# Reading an antibody interface, round by round

The target is a helix-turn-helix transcriptional regulator from Allomuricauda.

Target sequence: MADKRSIETFQDVATYLKEWRKGNNISQEEFSRFAKVQRTWYSKIERGQAENITLNSLLKLLNEMGCELVIKDTHA

Starting antibody Fv, each chain numbered sequentially: VH: EVQLVESGGGLVKPGGSLRLSCAASGFTFDWVVMSWVRQTPEKRLEWVATISPDGSKKYFPDSVQGRFTISRDNAKNSLYLQMNSLRAEDTAVYYCARTLQFRTSILIRSWGQGTTVTVSS VL: DIVMTQTPLSLSVTPGQPASISCKSSQSLVNSAGQTALNWYLQKPGQSPQLLIYLASYRFSGVPDRFSGSGSGTDFTLKISRVEAEDVGVYYCLQGLQLPLTFGGGTKVEIK

Predicted starting complex, target first:
Amino acid sequence: MADKRSIETFQDVATYLKEWRKGNNISQEEFSRFAKVQRTWYSKIERGQAENITLNSLLKLLNEMGCELVIKDTHA
Amino acid sequence: EVQLVESGGGLVKPGGSLRLSCAASGFTFDWVVMSWVRQTPEKRLEWVATISPDGSKKYFPDSVQGRFTISRDNAKNSLYLQMNSLRAEDTAVYYCARTLQFRTSILIRSWGQGTTVTVSS
Amino acid sequence: DIVMTQTPLSLSVTPGQPASISCKSSQSLVNSAGQTALNWYLQKPGQSPQLLIYLASYRFSGVPDRFSGSGSGTDFTLKISRVEAEDVGVYYCLQGLQLPLTFGGGTKVEIK
């Protein structure tokens, strides 16, 4: 089950996105059409190339997938 | 190769119950939204139920709400439909379906072979 | 609920000739992302439905290019440029905008 994933670096995000897409057995092209992003941009994100993504655009992408980021205080 | 195999259909009297199963293979089941869709004898297609990958969110049309329950066992790659208080209009071929769900769009991506439910006196 | 209306109910086509199937929705299928949530399926005799077209106009993987989808808003068309024997079956549109998911009534395509 991949309902929650700890995130330390952008590579963890890229890995989750790739696993989500492959778990649903869809191509980057199909994914990009549904998520309303350019396929070439998305391909870079999935390879971990974080220089072209803002936090706002990442949140929009995750929202389209039905996913959310949660900030959890693990030291309390 | 993606495979969805339904079972558990049969003949049942009105008011009776049936439990349908769907065995899934060839994809990572616990990542995937799953649905049930039925086809009436008149060949009309009707959506019946949808369940989130972790099983926490379940959706039904008014026609079956309160009578049908959907569940999944991700360790067994299995989807279930519990049908109670069956009526003649529930007679159909029931399909297990892989569903792709984005916030703004829902797609039934692939369908099993179907299992037949007949509700008759 | 979004009502989906398909026409014609059936279509008899000479092999090699075009076919056109209409689907109309009771409200716009354009989602908040600006995409059109309309999909097309073919159910061949003795088989379960299979995806042809998604988001109104994109062909699913492996679908021949003689199939094309068009339309936006409430009026949609599936076209087959040259009907082949393997295209026989019942075609359905499906709106994917909101629950409950609703299908058109189907269009049976036959070869004469």
């Amino acid at each position: 089950m991949a309902d929650k994933r700890s995130i330390e670096t952008f590579q963890d995000v890229a890995t989750y996105l790739k696993e989500w897409r492959k778990g649903n057995n869809i191509s980057q092209e199909e994914f990009s059409r549904f998520a309303k992003v350019q396929r070439t941009w998305y391909s870079k994100i999935e390879r971990g190339q974080a220089e072209n993504i803002t936090l706002n655009s990442l949140l929009k992408l995750l929202n389209e997938m039905g996913c959310e980021l949660v900030i959890k205080d693990t030291h309390a | 190769e993606v495979q969805l195999v339904e079972s558990g259909g049969g003949l049942v009297k009105p008011g009776g119950s049936l439990r349908l199963s769907c065995a899934a293979s060839g994809f990572t089941f616990d990542w995937v939204v799953m649905s049930w869709v039925r086809q009436t004898p008149e060949k009309r297609l009707e959506w019946v139920a949808t369940i989130s990958p972790d099983g926490s969110k379940k959706y039904f049309p008014d026609s079956v709400q309160g009578r049908f329950t959907i569940s999944r066992d991700n360790a067994k790659n299995s989807l279930y439909l519990q049908m109670n208080s069956l009526r003649a209009e529930d007679t159909a071929v029931y399909y297990c379906a892989r569903t792709l769900q984005f916030r703004t769009s829902i797609l039934i991506r692939s369908w099993g072979q179907g299992t037949t439910v007949t509700v008759s006196s | 609920d979004i009502v989906m209306t398909q026409t014609p109910l059936s279509l008899s086509v000479t092999p090699g000739q075009p076919a056109s199937i209409s689907c109309k929705s009771s409200q716009s299928l354009v989602n908040s992302a600006g995409q059109t949530a309309l999909n097309w399926y073919l159910q061949k005799p003795g088989q379960s439905p299979q995806l042809l077209i998604y988001l109104a106009s994109y062909r699913f993987s492996g679908v021949p290019d003689r199939f094309s989808g068009s339309g936006s808003g409430t009026d949609f068309t599936l076209k087959i440029s040259r009907v082949e024997a393997e295209d026989v079956g019942v075609y359905y549109c499906l709106q994917g905008l909101q629950l409950p998911l609703t299908f058109g009534g189907g269009t049976k395509v036959e070869i004469k």

All structures and binding changes here are computed, with none measured in a lab.

## The heavy and light loops around target W20 and F34

Heavy W31 rests on target Y16, E19, W20 and G23, while heavy R103 contacts target N63 and E64. Does W31Y+R103K make a better binder than the starting template?

Prediction: No, they are on par. The tyrosine leaves Y16 but hydrogen-bonds to R5 and N24, and the lysine keeps only E64. Gains and losses may cancel.

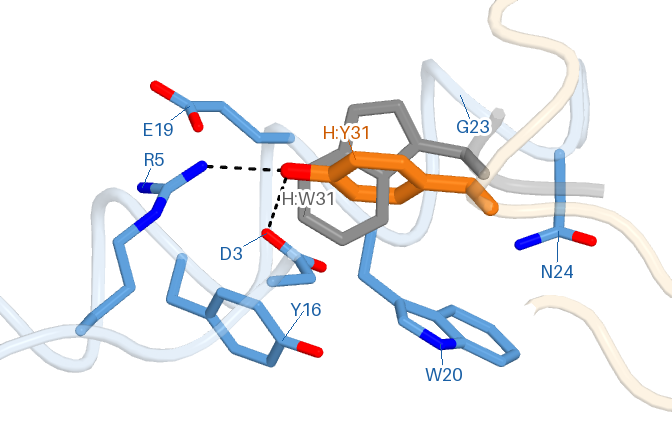
Heavy W31Y near target E19 and W20, with the old side chain gray, the new one orange and target residues blue. In every panel, a dashed line is a polar contact in that particular model; the description keeps to bonds found in a majority of the models.

Heavy F102 nestles among target W20, F31, F34, A35, E64 and M65. Light Y54 lies against target E30, R33 and F34, hydrogen-bonding to R33. Does F102I+Y54F affect binding?

Prediction: It seems to, and binding weakens greatly. Isoleucine reaches only F34 and E64, probably underfilling the aromatic pocket, while phenylalanine lacks the hydroxyl that held R33. Either loss could contribute.

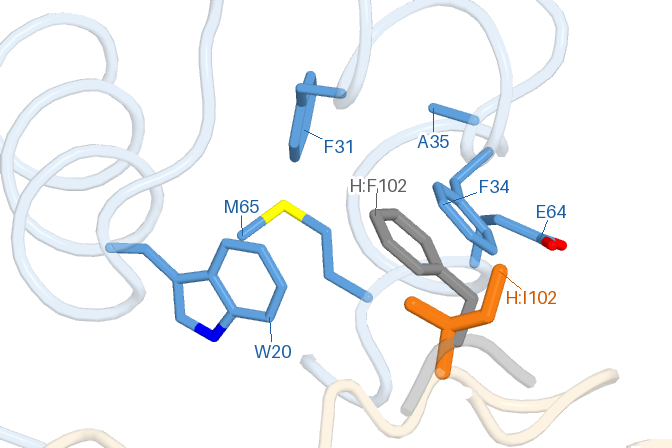
Heavy F102I among target W20, F31 and F34.

Light A33 bonds to target K36 through its backbone, and light Y58 leans on target R33. Would A33K+Y58E bind better or worse?

Prediction: Neither, it is about the same. The lysine touches K36 and E64, and the glutamate forms a salt bridge with R33, but small heavy-chain losses may offset these gains.

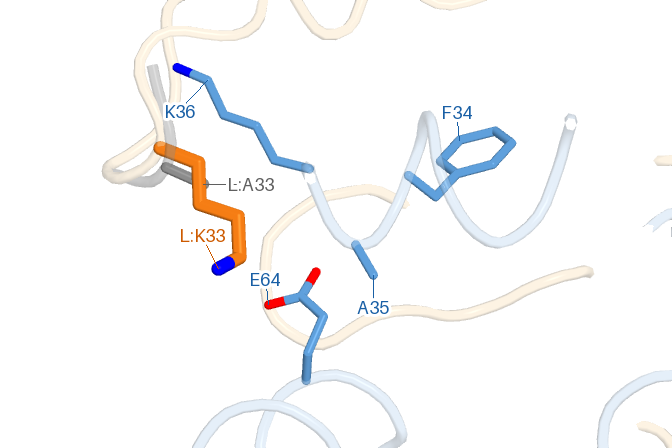
Light A33K beside target K36 and E64.

The template still has heavy W31 on the target's E19–G23 stretch and light A33 at target K36. Is W31Y+A33L an improvement?

Prediction: Yes, it binds better and becomes the template. The tyrosine hydrogen-bonds to E19 and, through its backbone, N24. The leucine adds packing against K36 and E64. Both plausibly help, though neither is tested alone.

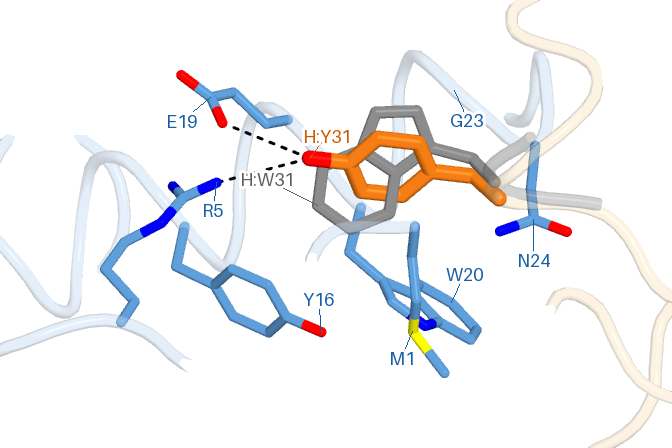
Heavy W31Y beside target E19, W20 and N24.

Heavy Y31 now spans target M1, E19, W20, G23 and N24, while heavy T99 only grazes N24. Does Y31P+T99V change binding?

Prediction: Apparently so, as binding weakens. Valine still just grazes N24, but proline makes no lasting contact, and heavy V32 and R98 also release N24. Lacking both an aromatic ring and a backbone NH, proline is the likelier cause.

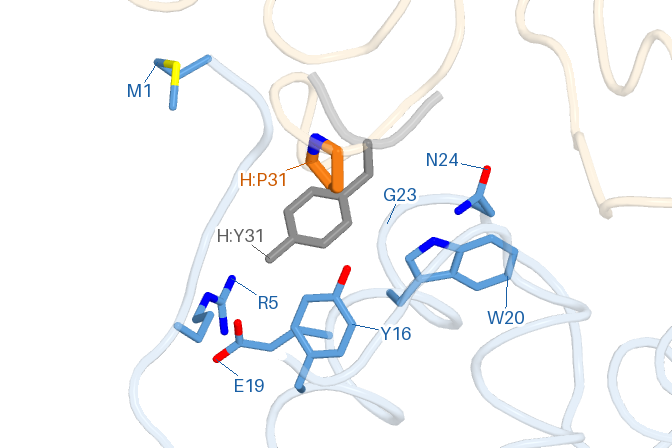
Heavy Y31P near target E19, W20 and N24.

## The contacts around target E64

Heavy R103 holds target E64 by a backbone hydrogen bond and a salt bridge. Light G34 brushes target K36. Does R103K+G34A raise or lower affinity?

Prediction: Neither, it stays about level. Alanine remains peripheral, and lysine keeps the backbone bond without the salt bridge, suggesting that the bridge is dispensable.

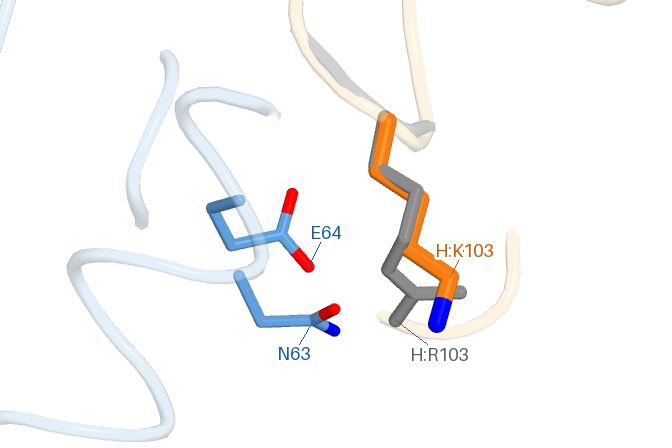
Heavy R103K beside target N63 and E64.

Heavy D30 touches target M1, and heavy R103 pairs with target E64. Does D30Y+R103N outperform the template?

Prediction: No, the two are comparable. Tyrosine leaves M1, while neutral asparagine retains the backbone bond to E64. Neither that M1 contact nor the positive charge appears essential.

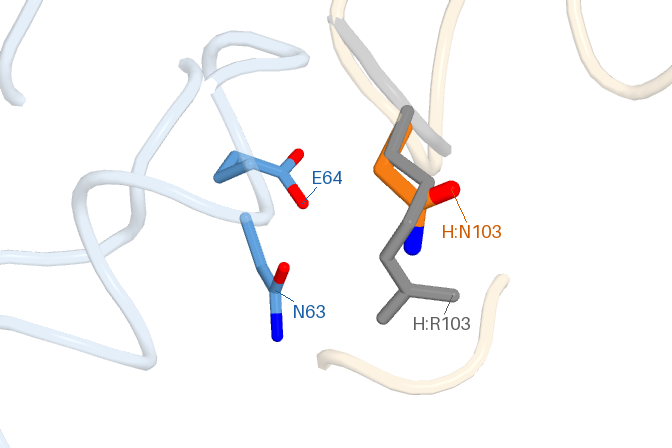
Heavy R103N beside target N63 and E64.

Heavy L100 sits against target N24, I26 and F34, along the loop from R103 and its partner, target E64. Does L100P+R103G matter for binding?

Prediction: It seems to, with binding getting weaker. Proline scarcely reaches N24 and I26 and loses F34, while glycine keeps only the backbone bond. Lost packing or an altered loop shape could be responsible.

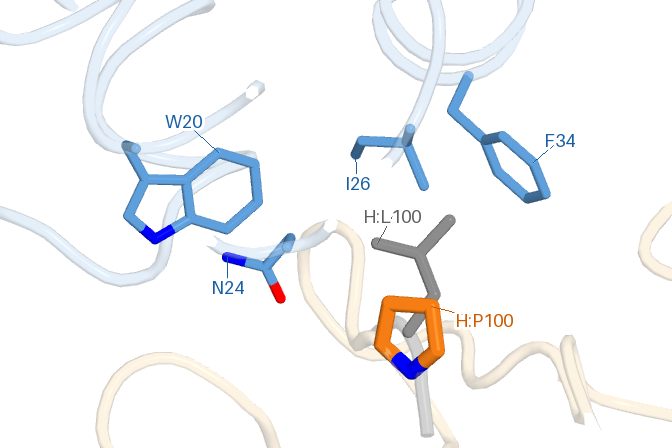
Heavy L100P near target N24, I26 and F34.

## The target's aromatic pocket and its rims

Heavy T28 meets target G23, and heavy F102 contacts target W20, F31, F34 and E64. Would T28R+F102W bind more or less tightly?

Prediction: Neither, it is much the same. Arginine preserves the G23 contacts, and tryptophan adds A35 and M65. The pocket seems to accept a larger ring without rewarding it.

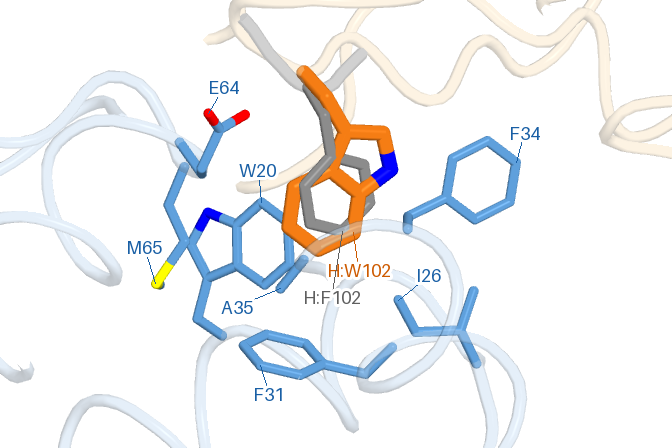
Heavy F102W among target W20, F31, F34 and M65.

Light L33 touches target K36 and E64, while light Y54 covers target E30, R33 and F34. Is L33I+Y54L the better binder?

Prediction: No, it is poorer. Isoleucine loses E64, and leucine keeps only F34. Both replacements for Y54 give up its hydrogen bond to R33, which hints that the bond matters, although each comes with another mutation.

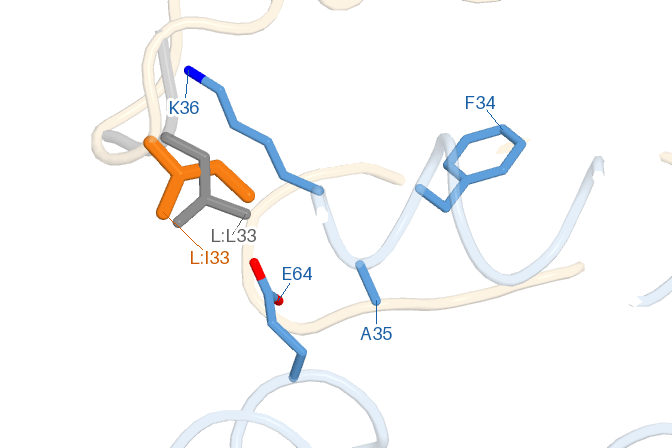
Light L33I near target K36 and E64.

Heavy P53 touches target M1, and light Y58 rests on target R33. Does P53F+Y58L influence binding?

Prediction: It appears to, and binding declines. Phenylalanine loses M1. Leucine still touches R33, but light L55 slips off it, and light Q35 loses a bond to target F34. A looser hold here may be the cause, though the heavy mutation could also contribute.

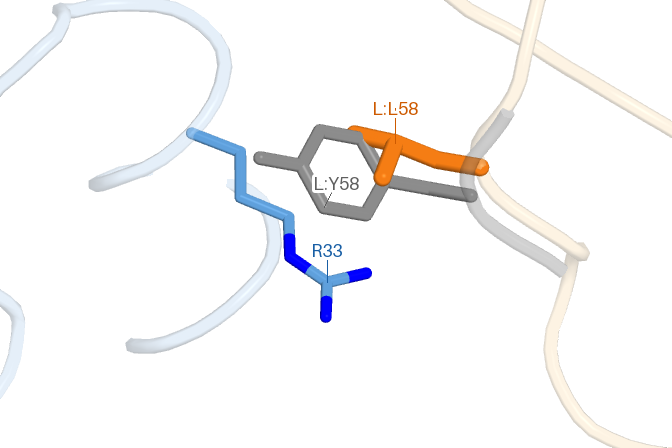
Light Y58L beside target R33.

Heavy Y31 lies on target E19, W20 and G23, and light L55 on target R33 and F34. Does Y31K+L55F bind better or worse?

Prediction: Worse, binding drops. Phenylalanine keeps the same partners. Lysine forms a salt bridge with D3 but abandons E19 and W20 and approaches the like-charged R5, probably a poor trade.

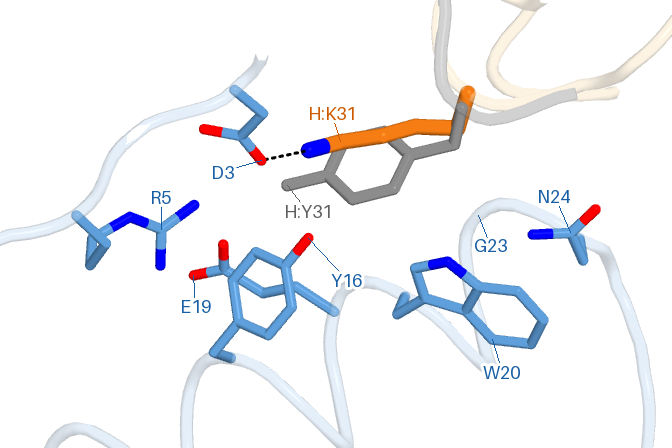
Heavy Y31K near target D3, R5 and E19.

Heavy L107 touches target F34. Light Q35 hydrogen-bonds to the backbone of target R33 and F34 and rests against K36. Does L107A+Q35N improve on the template?

Prediction: Yes, it binds better and becomes the new template. Alanine still touches F34, asparagine keeps both bonds while leaving K36, and light L33 gains target A35. Shorter side chains may allow a closer fit, but several contacts disappear, so the contacts alone do not explain the gain.

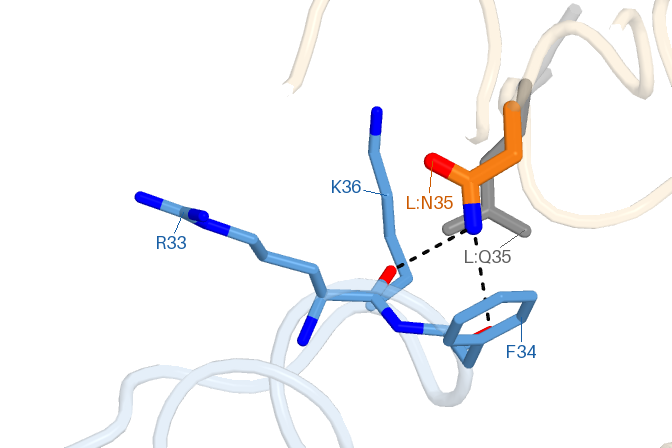
Light Q35N beside target R33, F34 and K36.

## Target E64 and the periphery

Heavy R103 and R109 form salt bridges with target E64 and E30, respectively. Does R103K+R109F affect binding?

Prediction: It does not appear to. Both bridges vanish, but phenylalanine settles against I26 and F34, perhaps compensating.

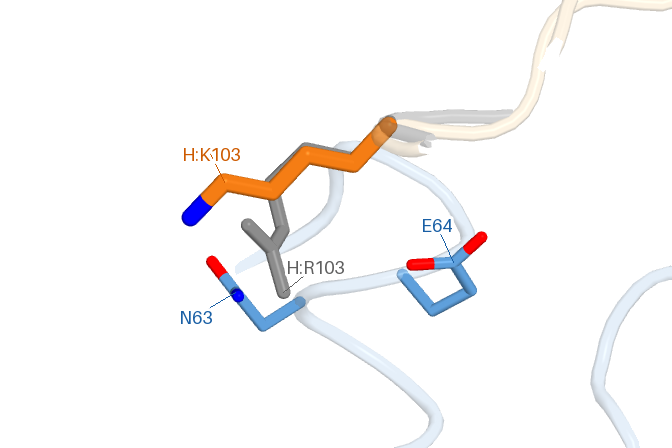
Heavy R103K near target N63 and E64.

Light L99 has no stable target contact, whereas heavy R103 holds target E64. Would R103K+L99R strengthen or weaken binding?

Prediction: Neither, it is roughly unchanged. Lysine keeps the backbone bond and touches N63, while the new arginine finds no partner.

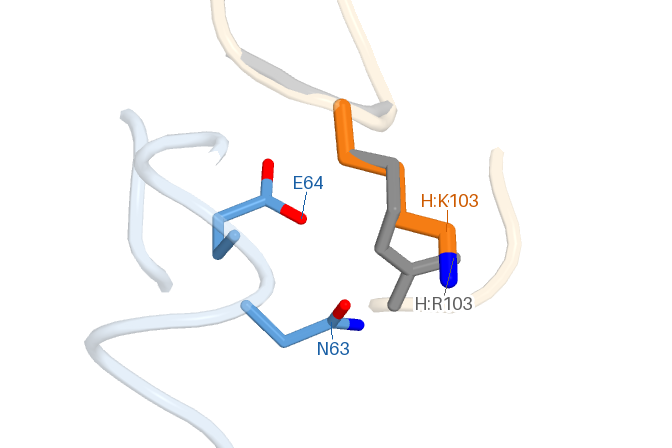
Heavy R103K with target N63 and E64.

Heavy K58 makes no consistent contact with the target, unlike heavy R103 at target E64. Is K58T+R103K a better binder?

Prediction: No, they are evenly matched. Threonine also stays clear, and the backbone bond to E64 persists, so little changes at the interface.

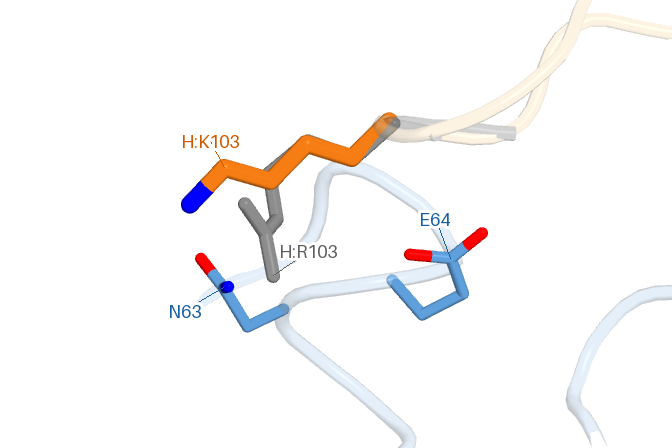
Heavy R103K next to target N63 and E64.

Light A37 also lacks a regular target partner, and heavy R103 still pairs with target E64. Does R103K+A37P alter binding?

Prediction: Seemingly not. Lysine touches N63 and E64, and proline is probably tolerated because it displaces no contact.

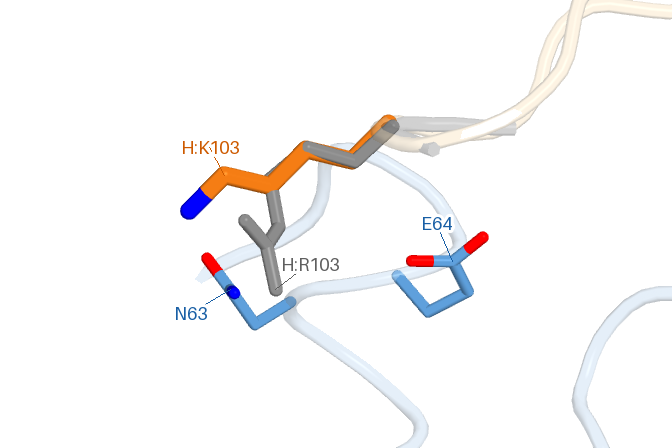
Heavy R103K alongside target N63 and E64.

## What the predictions favor

The best design carries heavy W31Y+L107A and light A33L+Q35N. It has a confidently modelled interface and is predicted to bind far better than the start.

Its sequence: VH: EVQLVESGGGLVKPGGSLRLSCAASGFTFDYVVMSWVRQTPEKRLEWVATISPDGSKKYFPDSVQGRFTISRDNAKNSLYLQMNSLRAEDTAVYYCARTLQFRTSIAIRSWGQGTTVTVSS VL: DIVMTQTPLSLSVTPGQPASISCKSSQSLVNSLGNTALNWYLQKPGQSPQLLIYLASYRFSGVPDRFSGSGSGTDFTLKISRVEAEDVGVYYCLQGLQLPLTFGGGTKVEIK

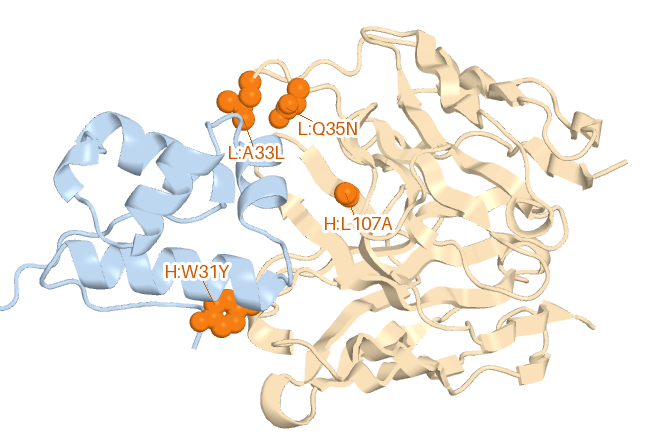
The final complex, with the target pale blue, the binder pale orange and the changed side chains as orange spheres.

Because the mutations come in pairs, preferences at single positions are inferences. The predictions favor a large aromatic at heavy 102, in the pocket of target W20, F31 and F34, supported by leucine at heavy 100. They also favor tyrosine at heavy 31, covering target W20 and hydrogen-bonding to E19, and tyrosine at light 54, holding target R33.

Around target R33–K36, the preferred combination is leucine at light 33, asparagine at light 35 and a small alanine at heavy 107. Light 58 accommodates tyrosine or glutamate beside R33. At heavy 103, the backbone bond to target E64 persists throughout, and arginine, lysine and asparagine all appear acceptable.

The models argue against proline at heavy 31 or 100, lysine at heavy 31, isoleucine at heavy 102, and losing the tyrosine at light 54. New salt bridges bring no predicted gain in these rounds, so packing and well-placed hydrogen bonds look like the better priorities.